Changing a nanobody against a Colwellia PDZ domain-containing protein

The target was a PDZ domain-containing protein from an unclassified Colwellia.

Target sequence: MQYRKKLVILLFVLFSVNSFAGDKKIKIGVTWDYTASGFFSPEVDELIVNKVIANSPAEKAGLKVGDKVLSLEGCNIPGCPASKVKGYLKSDSGTELHLVIENNKGVVENLMITVG

Starting nanobody, numbered sequentially along the chain: QVQLVESGGGSVQAGGSLRLSCAASGSTLSDYNIGWFRQAPGKEREGVAALRGDDGYTYYANSVKGRFTVSLDNAKNTVYLQMNSLKPEDTALYYCAAADLGLPMSLTPEWYDYWGQGTQVTVSA

The two are predicted to dock like this:
Amino acid sequence: MQYRKKLVILLFVLFSVNSFAGDKKIKIGVTWDYTASGFFSPEVDELIVNKVIANSPAEKAGLKVGDKVLSLEGCNIPGCPASKVKGYLKSDSGTELHLVIENNKGVVENLMITVG
Amino acid sequence: QVQLVESGGGSVQAGGSLRLSCAASGSTLSDYNIGWFRQAPGKEREGVAALRGDDGYTYYANSVKGRFTVSLDNAKNTVYLQMNSLKPEDTALYYCAAADLGLPMSLTPEWYDYWGQGTQVTVSA
Repeated sequence: MQYRKKLVILLFVLFSVNSFAGDKKIKIGVTWDYTASGFFSPEVDELIVNKVIANSPAEKAGLKVGDKVLSLEGCNIPGCPASKVKGYLKSDSGTELHLVIENNKGVVENLMITVG
Repeated sequence: QVQLVESGGGSVQAGGSLRLSCAASGSTLSDYNIGWFRQAPGKEREGVAALRGDDGYTYYANSVKGRFTVSLDNAKNTVYLQMNSLKPEDTALYYCAAADLGLPMSLTPEWYDYWGQGTQVTVSA
């Protein structure tokens, strides 16, 4: 009787945890304010941090709301093609992304995000 | 992966209204940027409206601003496009698309990885 109750509870917990925890990972943990130019091959003009998700790779790297990305993997902004920025932002887990940012005080910083 | 299925297209007279639905499965739309796009015959696919799933921020193409409204129903995992004051130039195949929140929210199709098959909207003069 006691083992049946424990088994049923364990089964529901395992399904819930597997369904909830295992299929979604926060790769970087920001949302962006963004502008671009060009019609067919857009280039990024501004890429600015809108939100940083708590306990994310971006937060751990020290990225703050309002930080302006000046370079992503050596691709300068403004000017970096949107397709390149997309490729970097979709990097595999464990990739170290090197950013150069300008913070809201105008200070340029080098940051490294390890993709989650 | 998220799968998207549009519905609600049809034929309507100019000045009429339609509501498109985009039902999602496989993932929760609140984890995505969602965009509505349209393509008329012989034209490039263009962004109509976008919604950031986590906070509900919306953006509209100038050609539809004030007439179209995008909204998200989290309980139904469905995005809607309410289209009012329809014009013949709104005639197109309408697509729903999704991109991970970590990508910029945009009316540019390049950013979106997941696409529905589209629903036809036809507006008669």

All the structures and effects on binding described here were predicted by computer, not measured.

Introducing G102K into the binder's CDR3 greatly decreased its predicted affinity. The backbone of G102 had made a hydrogen bond to W32, on a target strand, but with lysine the binder could not be placed reliably. A backbone lying that close probably left little room for a long, charged side chain.

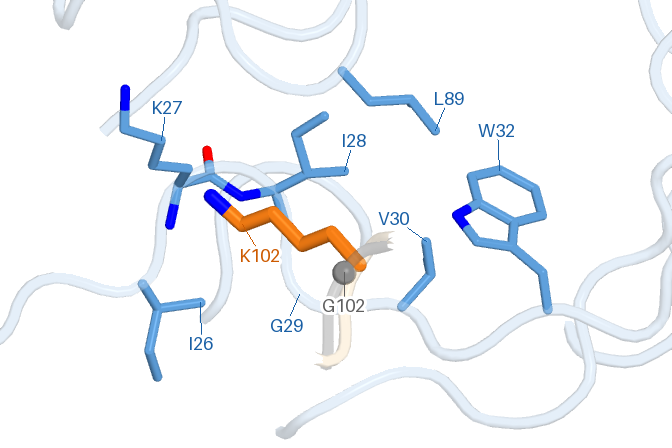
G102K laid onto the earlier pose near target V30, W32 and L89, with the old side chain gray, the new one orange and target residues blue. In every panel, a dashed line is a polar contact in that particular model; only those that persist from model to model count as bonds in the text.

Seemingly, the predicted affinity of the Y112S variant was about the same as that of the template, our best design so far. Tyrosine and serine at this CDR3 position both only grazed target K86, so the ring apparently contributed little. Elsewhere, binder D31 lost target K24, while binder D31, Y32 and D100 settled against target K25. The change was not kept.

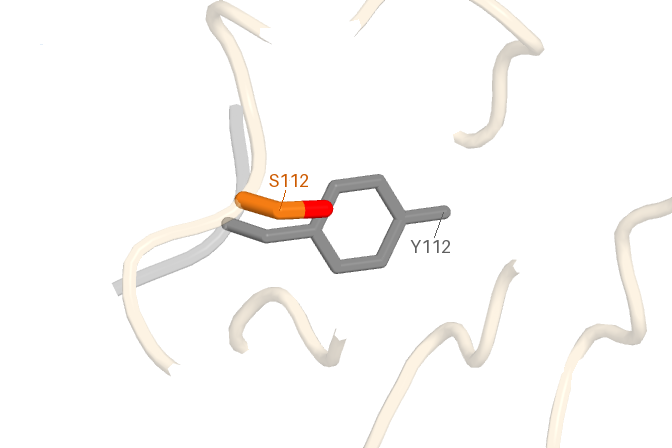
Y112S, with no target residue close enough to draw.

Y59V, in CDR2, probably left the binder holding the target more tightly, according to the prediction. Neither tyrosine nor valine made a lasting target contact, and binder D31 stopped packing against target K24, so the contacts did not explain the gain. This variant became the template.

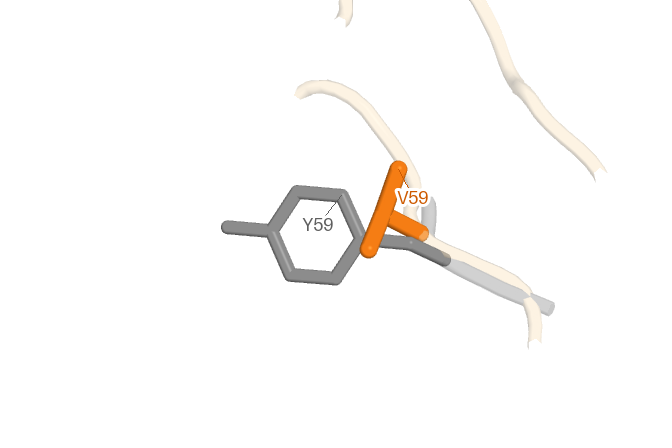
Y59V, with no target residue within drawing range.

With G102A, the binder's predicted affinity fell. The CDR3 backbone kept its hydrogen bond to target W32, so a lost bond was not the cause. Perhaps even a methyl group crowded the site, or the loop needed a bend that glycine adopts most easily.

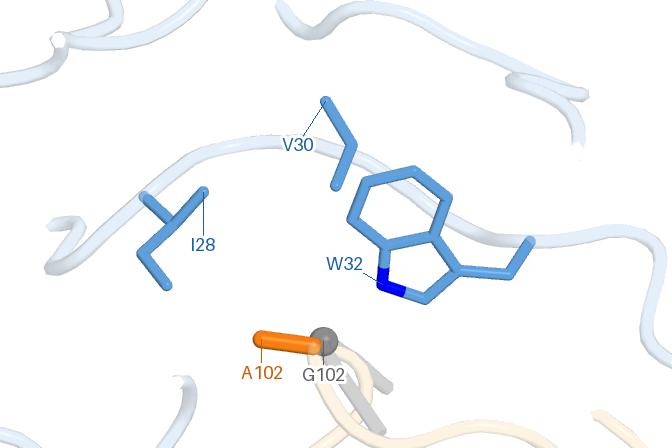
G102A beside target I28, V30 and W32.

The W111R change, in CDR3, was predicted to hurt binding badly. Tryptophan had hydrogen-bonded to target Y34 and packed against both that residue and A82, V85 and K86 of a target helix. Arginine gave no dependable model of the complex, plausibly because it replaced a broad ring with a flexible, positive chain beside a lysine.

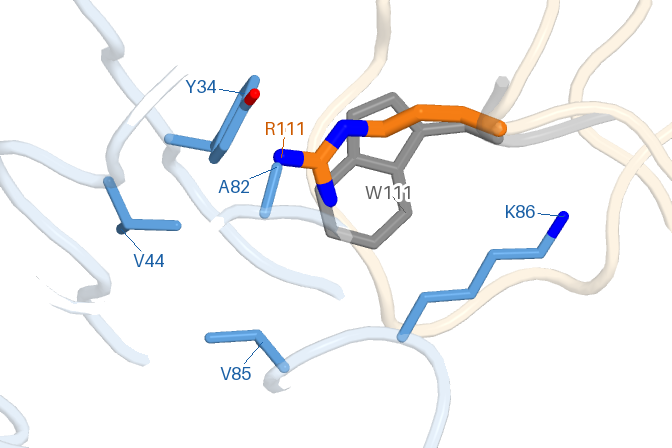
W111R laid onto the earlier pose among target Y34, A82, V85 and K86.

My reading of the prediction was that G102P weakened binding. The backbone hydrogen bond to target W32 again survived. Lysine, alanine and proline had now all fallen short at this CDR3 position, which suggested that glycine's small size or backbone freedom mattered.

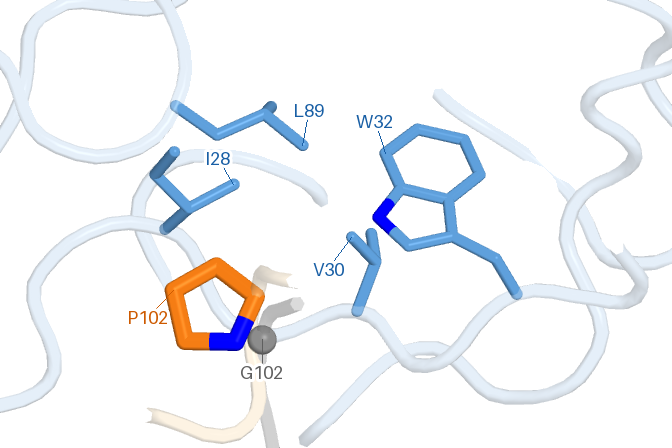
G102P beside target I28, V30, W32 and L89.

Introducing T108D into CDR3 increased the binder's predicted affinity. Threonine had only brushed P42, in a target loop, and aspartate did the same, so no new contact accounted for the gain. The negative charge may have suited the target's lysine-rich surface. The change joined Y59V in the template.

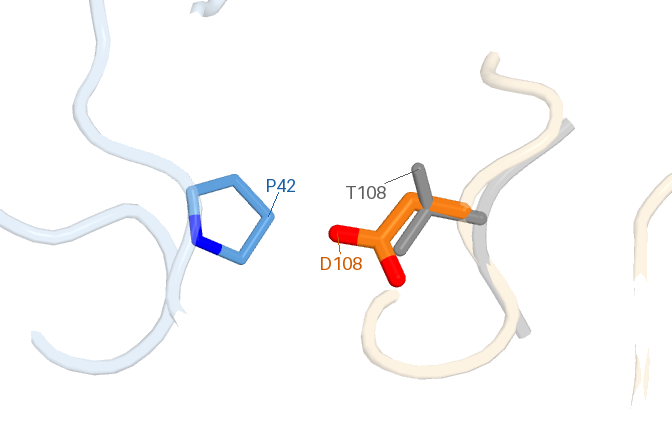
T108D near target P42.

The L103R variant's predicted affinity appeared far lower than the template's. This CDR3 leucine had nestled against K86, L89 and K90 on the target helix, and with arginine the binder's position became uncertain. Lysines have greasy stems that can cradle a leucine, whereas their positive tips would be expected to repel arginine.

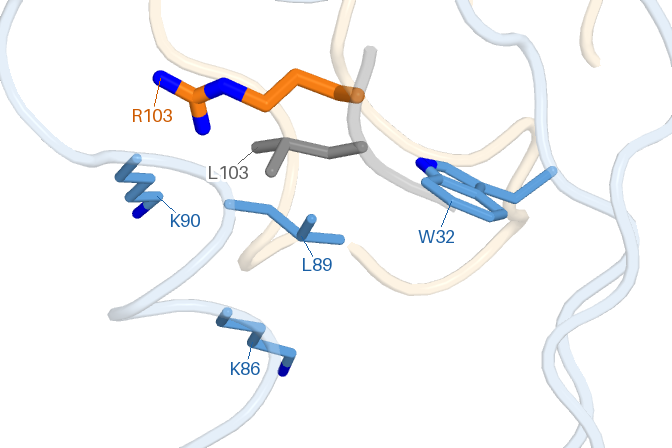
L103R among target W32, K86, L89 and K90.

D55W, in CDR2, probably left the binder holding on much less tightly in the model. Aspartate had formed a salt bridge with target K51 in the starting design, though in this template it only skimmed N50 and K51. With tryptophan, no convincing arrangement emerged. Lost charge or added bulk could have been responsible, but such light contacts hardly explained so large a drop.

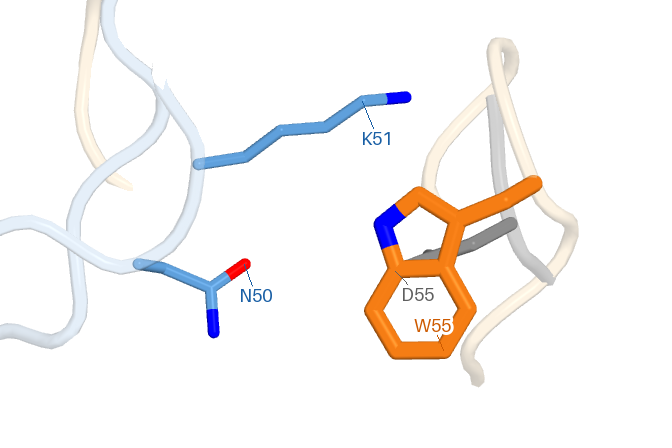
D55W next to target N50 and K51.

With R52T, also in CDR2, predicted affinity fell steeply. Arginine had lightly touched target T31, W32, D33 and N50, while threonine kept no consistent contact. New salt bridges, from binder D55 to target K51 and binder D100 to target K90, did not compensate. Arginine's reach and positive charge near D33 may have mattered more than its faint contacts suggested.

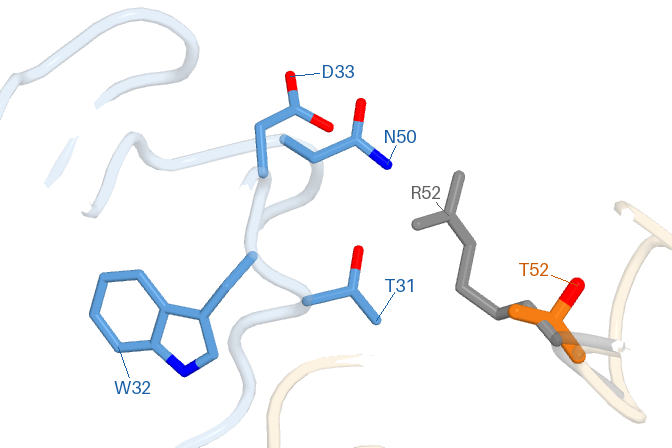
R52T near target T31, W32, D33 and N50.

The L103F change hurt predicted binding, though less than arginine had at this CDR3 position. Phenylalanine packed against the same target residues as leucine: K86, L89 and K90. I inferred that a hydrophobic group suited the site, but that a larger, flat ring fitted less well than leucine's branched tip.

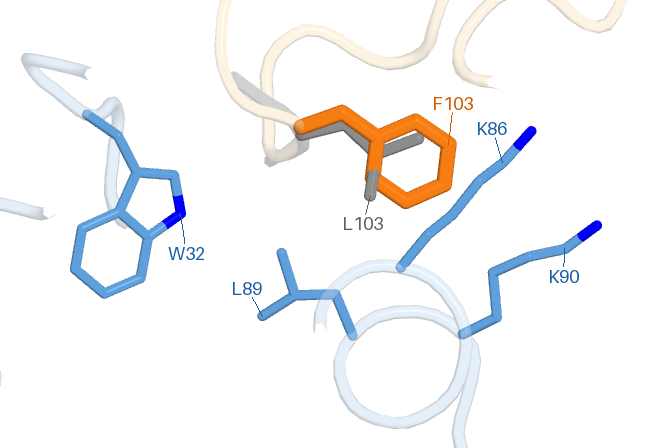
L103F among target W32, K86, L89 and K90.

My guess from the model was that D108V, in CDR3, weakened binding. Valine rested against target P42, which aspartate had scarcely reached, yet the extra packing did not pay. Aspartate had now outdone both threonine and valine, pointing to a preference for negative charge or for a side chain unbranched next to the backbone.

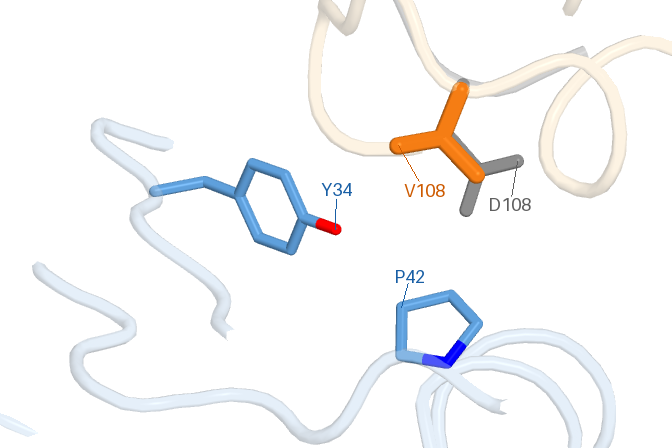
D108V near target Y34 and P42.

Introducing D113Y into CDR3 sharply decreased the predicted affinity. Aspartate had formed salt bridges with both K86 and K90 on the target helix, and the tyrosine variant found no well-defined place on the target. A neutral ring presumably could not stand in for a charge shared between two lysines.

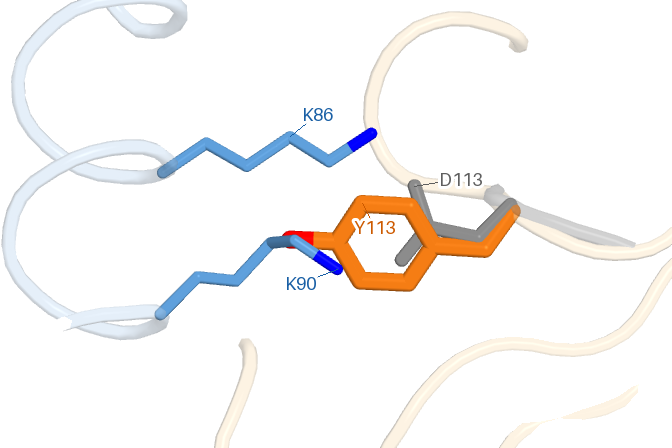
D113Y laid onto the earlier pose beside target K86 and K90.

Compared with the template, the W111L variant seemed to have far lower predicted affinity. Leucine at this CDR3 position still packed against target Y34 and K86, but lost tryptophan's contacts with A82 and V85 and its hydrogen bond to Y34. Binder D31 regained target K24, to no avail. Together with the arginine result, this suggested that the site needed tryptophan's breadth, and perhaps its ring NH.

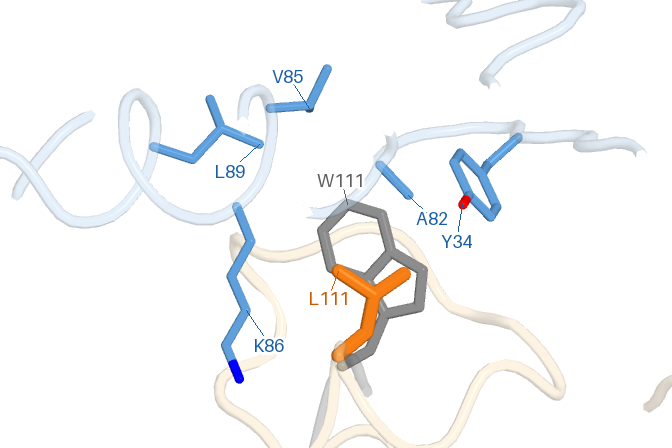
W111L among target Y34, A82, V85, K86 and L89.

D113F, by the prediction, left the binder attached much more loosely. The salt bridges from CDR3 to target K86 and K90 were no longer possible, and the complex could not be modelled with confidence. Both aromatic replacements had removed charge and added bulk, so I could not separate the two effects, though charge seemed the likelier cause.

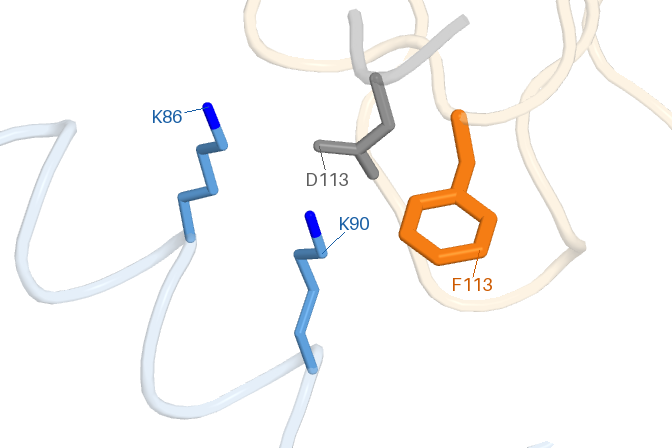
D113F beside target K86 and K90.

With L103S, predicted affinity dropped a long way. Leucine had linked CDR3 to target K86, L89 and K90, and the serine variant had no trustworthy bound structure. Serine is small and neutral, so arginine's charge was evidently not the only way to upset this site. Losing hydrophobic packing fitted both results, as well as the milder effect of phenylalanine.

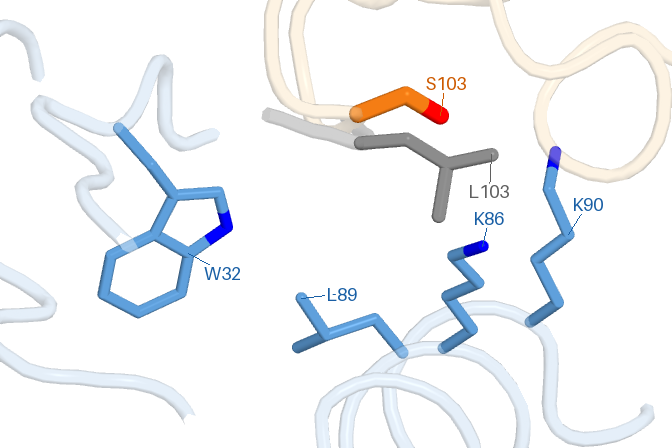
L103S among target W32, K86, L89 and K90.

The P109A change, in CDR3, helped predicted binding. Neither proline nor alanine made sustained contact with the target. However, the neighboring D108 now hydrogen-bonded to target Y34 and packed against P42, and the binder's framework residue E44 packed against target F40. Removing proline's constraint may have let the loop settle more favorably, and the change was kept.

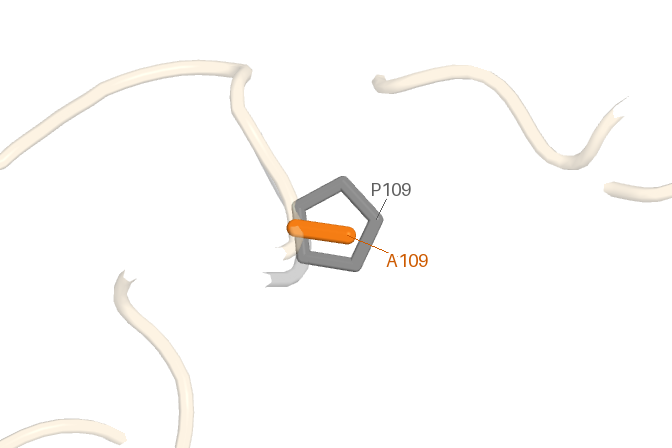
P109A, with no target residue near enough to show.

The best design overall carried Y59V, T108D and P109A. Its interface was modelled with confidence, and it was predicted to bind far better than the starting nanobody.

Final sequence: QVQLVESGGGSVQAGGSLRLSCAASGSTLSDYNIGWFRQAPGKEREGVAALRGDDGYTVYANSVKGRFTVSLDNAKNTVYLQMNSLKPEDTALYYCAAADLGLPMSLDAEWYDYWGQGTQVTVSA

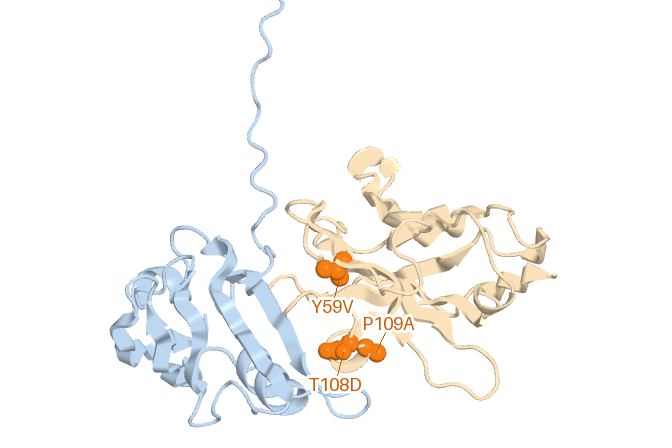
The final complex, with the target pale blue, the binder pale orange and the side chains that differ from the start as orange spheres.

So what did this target want? The predictions favored a CDR3 spanning the strand bearing target W32 and Y34 and the helix from A82 to K90. That meant glycine at binder position 102, close against W32; leucine at 103, against K86, L89 and K90; tryptophan at 111, between Y34 and the helix; and aspartate at 113, paired with both lysines. Binder P104 and S106 also packed against Y34, and E110 met the helix, but these positions were never varied.

Around that core, the predictions favored arginine at binder position 52, which in the final model paired with target D33 and hydrogen-bonded to the W32 backbone. They also favored aspartate at 55, near the salt bridge from binder D54 to target K51. The gains came at the margins, from aspartate at 108, alanine at 109 and valine at 59, the last two without direct target contact.

The changes the predictions advised against were adding a side chain at binder position 102, making 103 polar or aromatic, replacing the tryptophan at 111, shortening 52, putting valine at 108, and trading the aspartates at 55 or 113 for aromatic rings.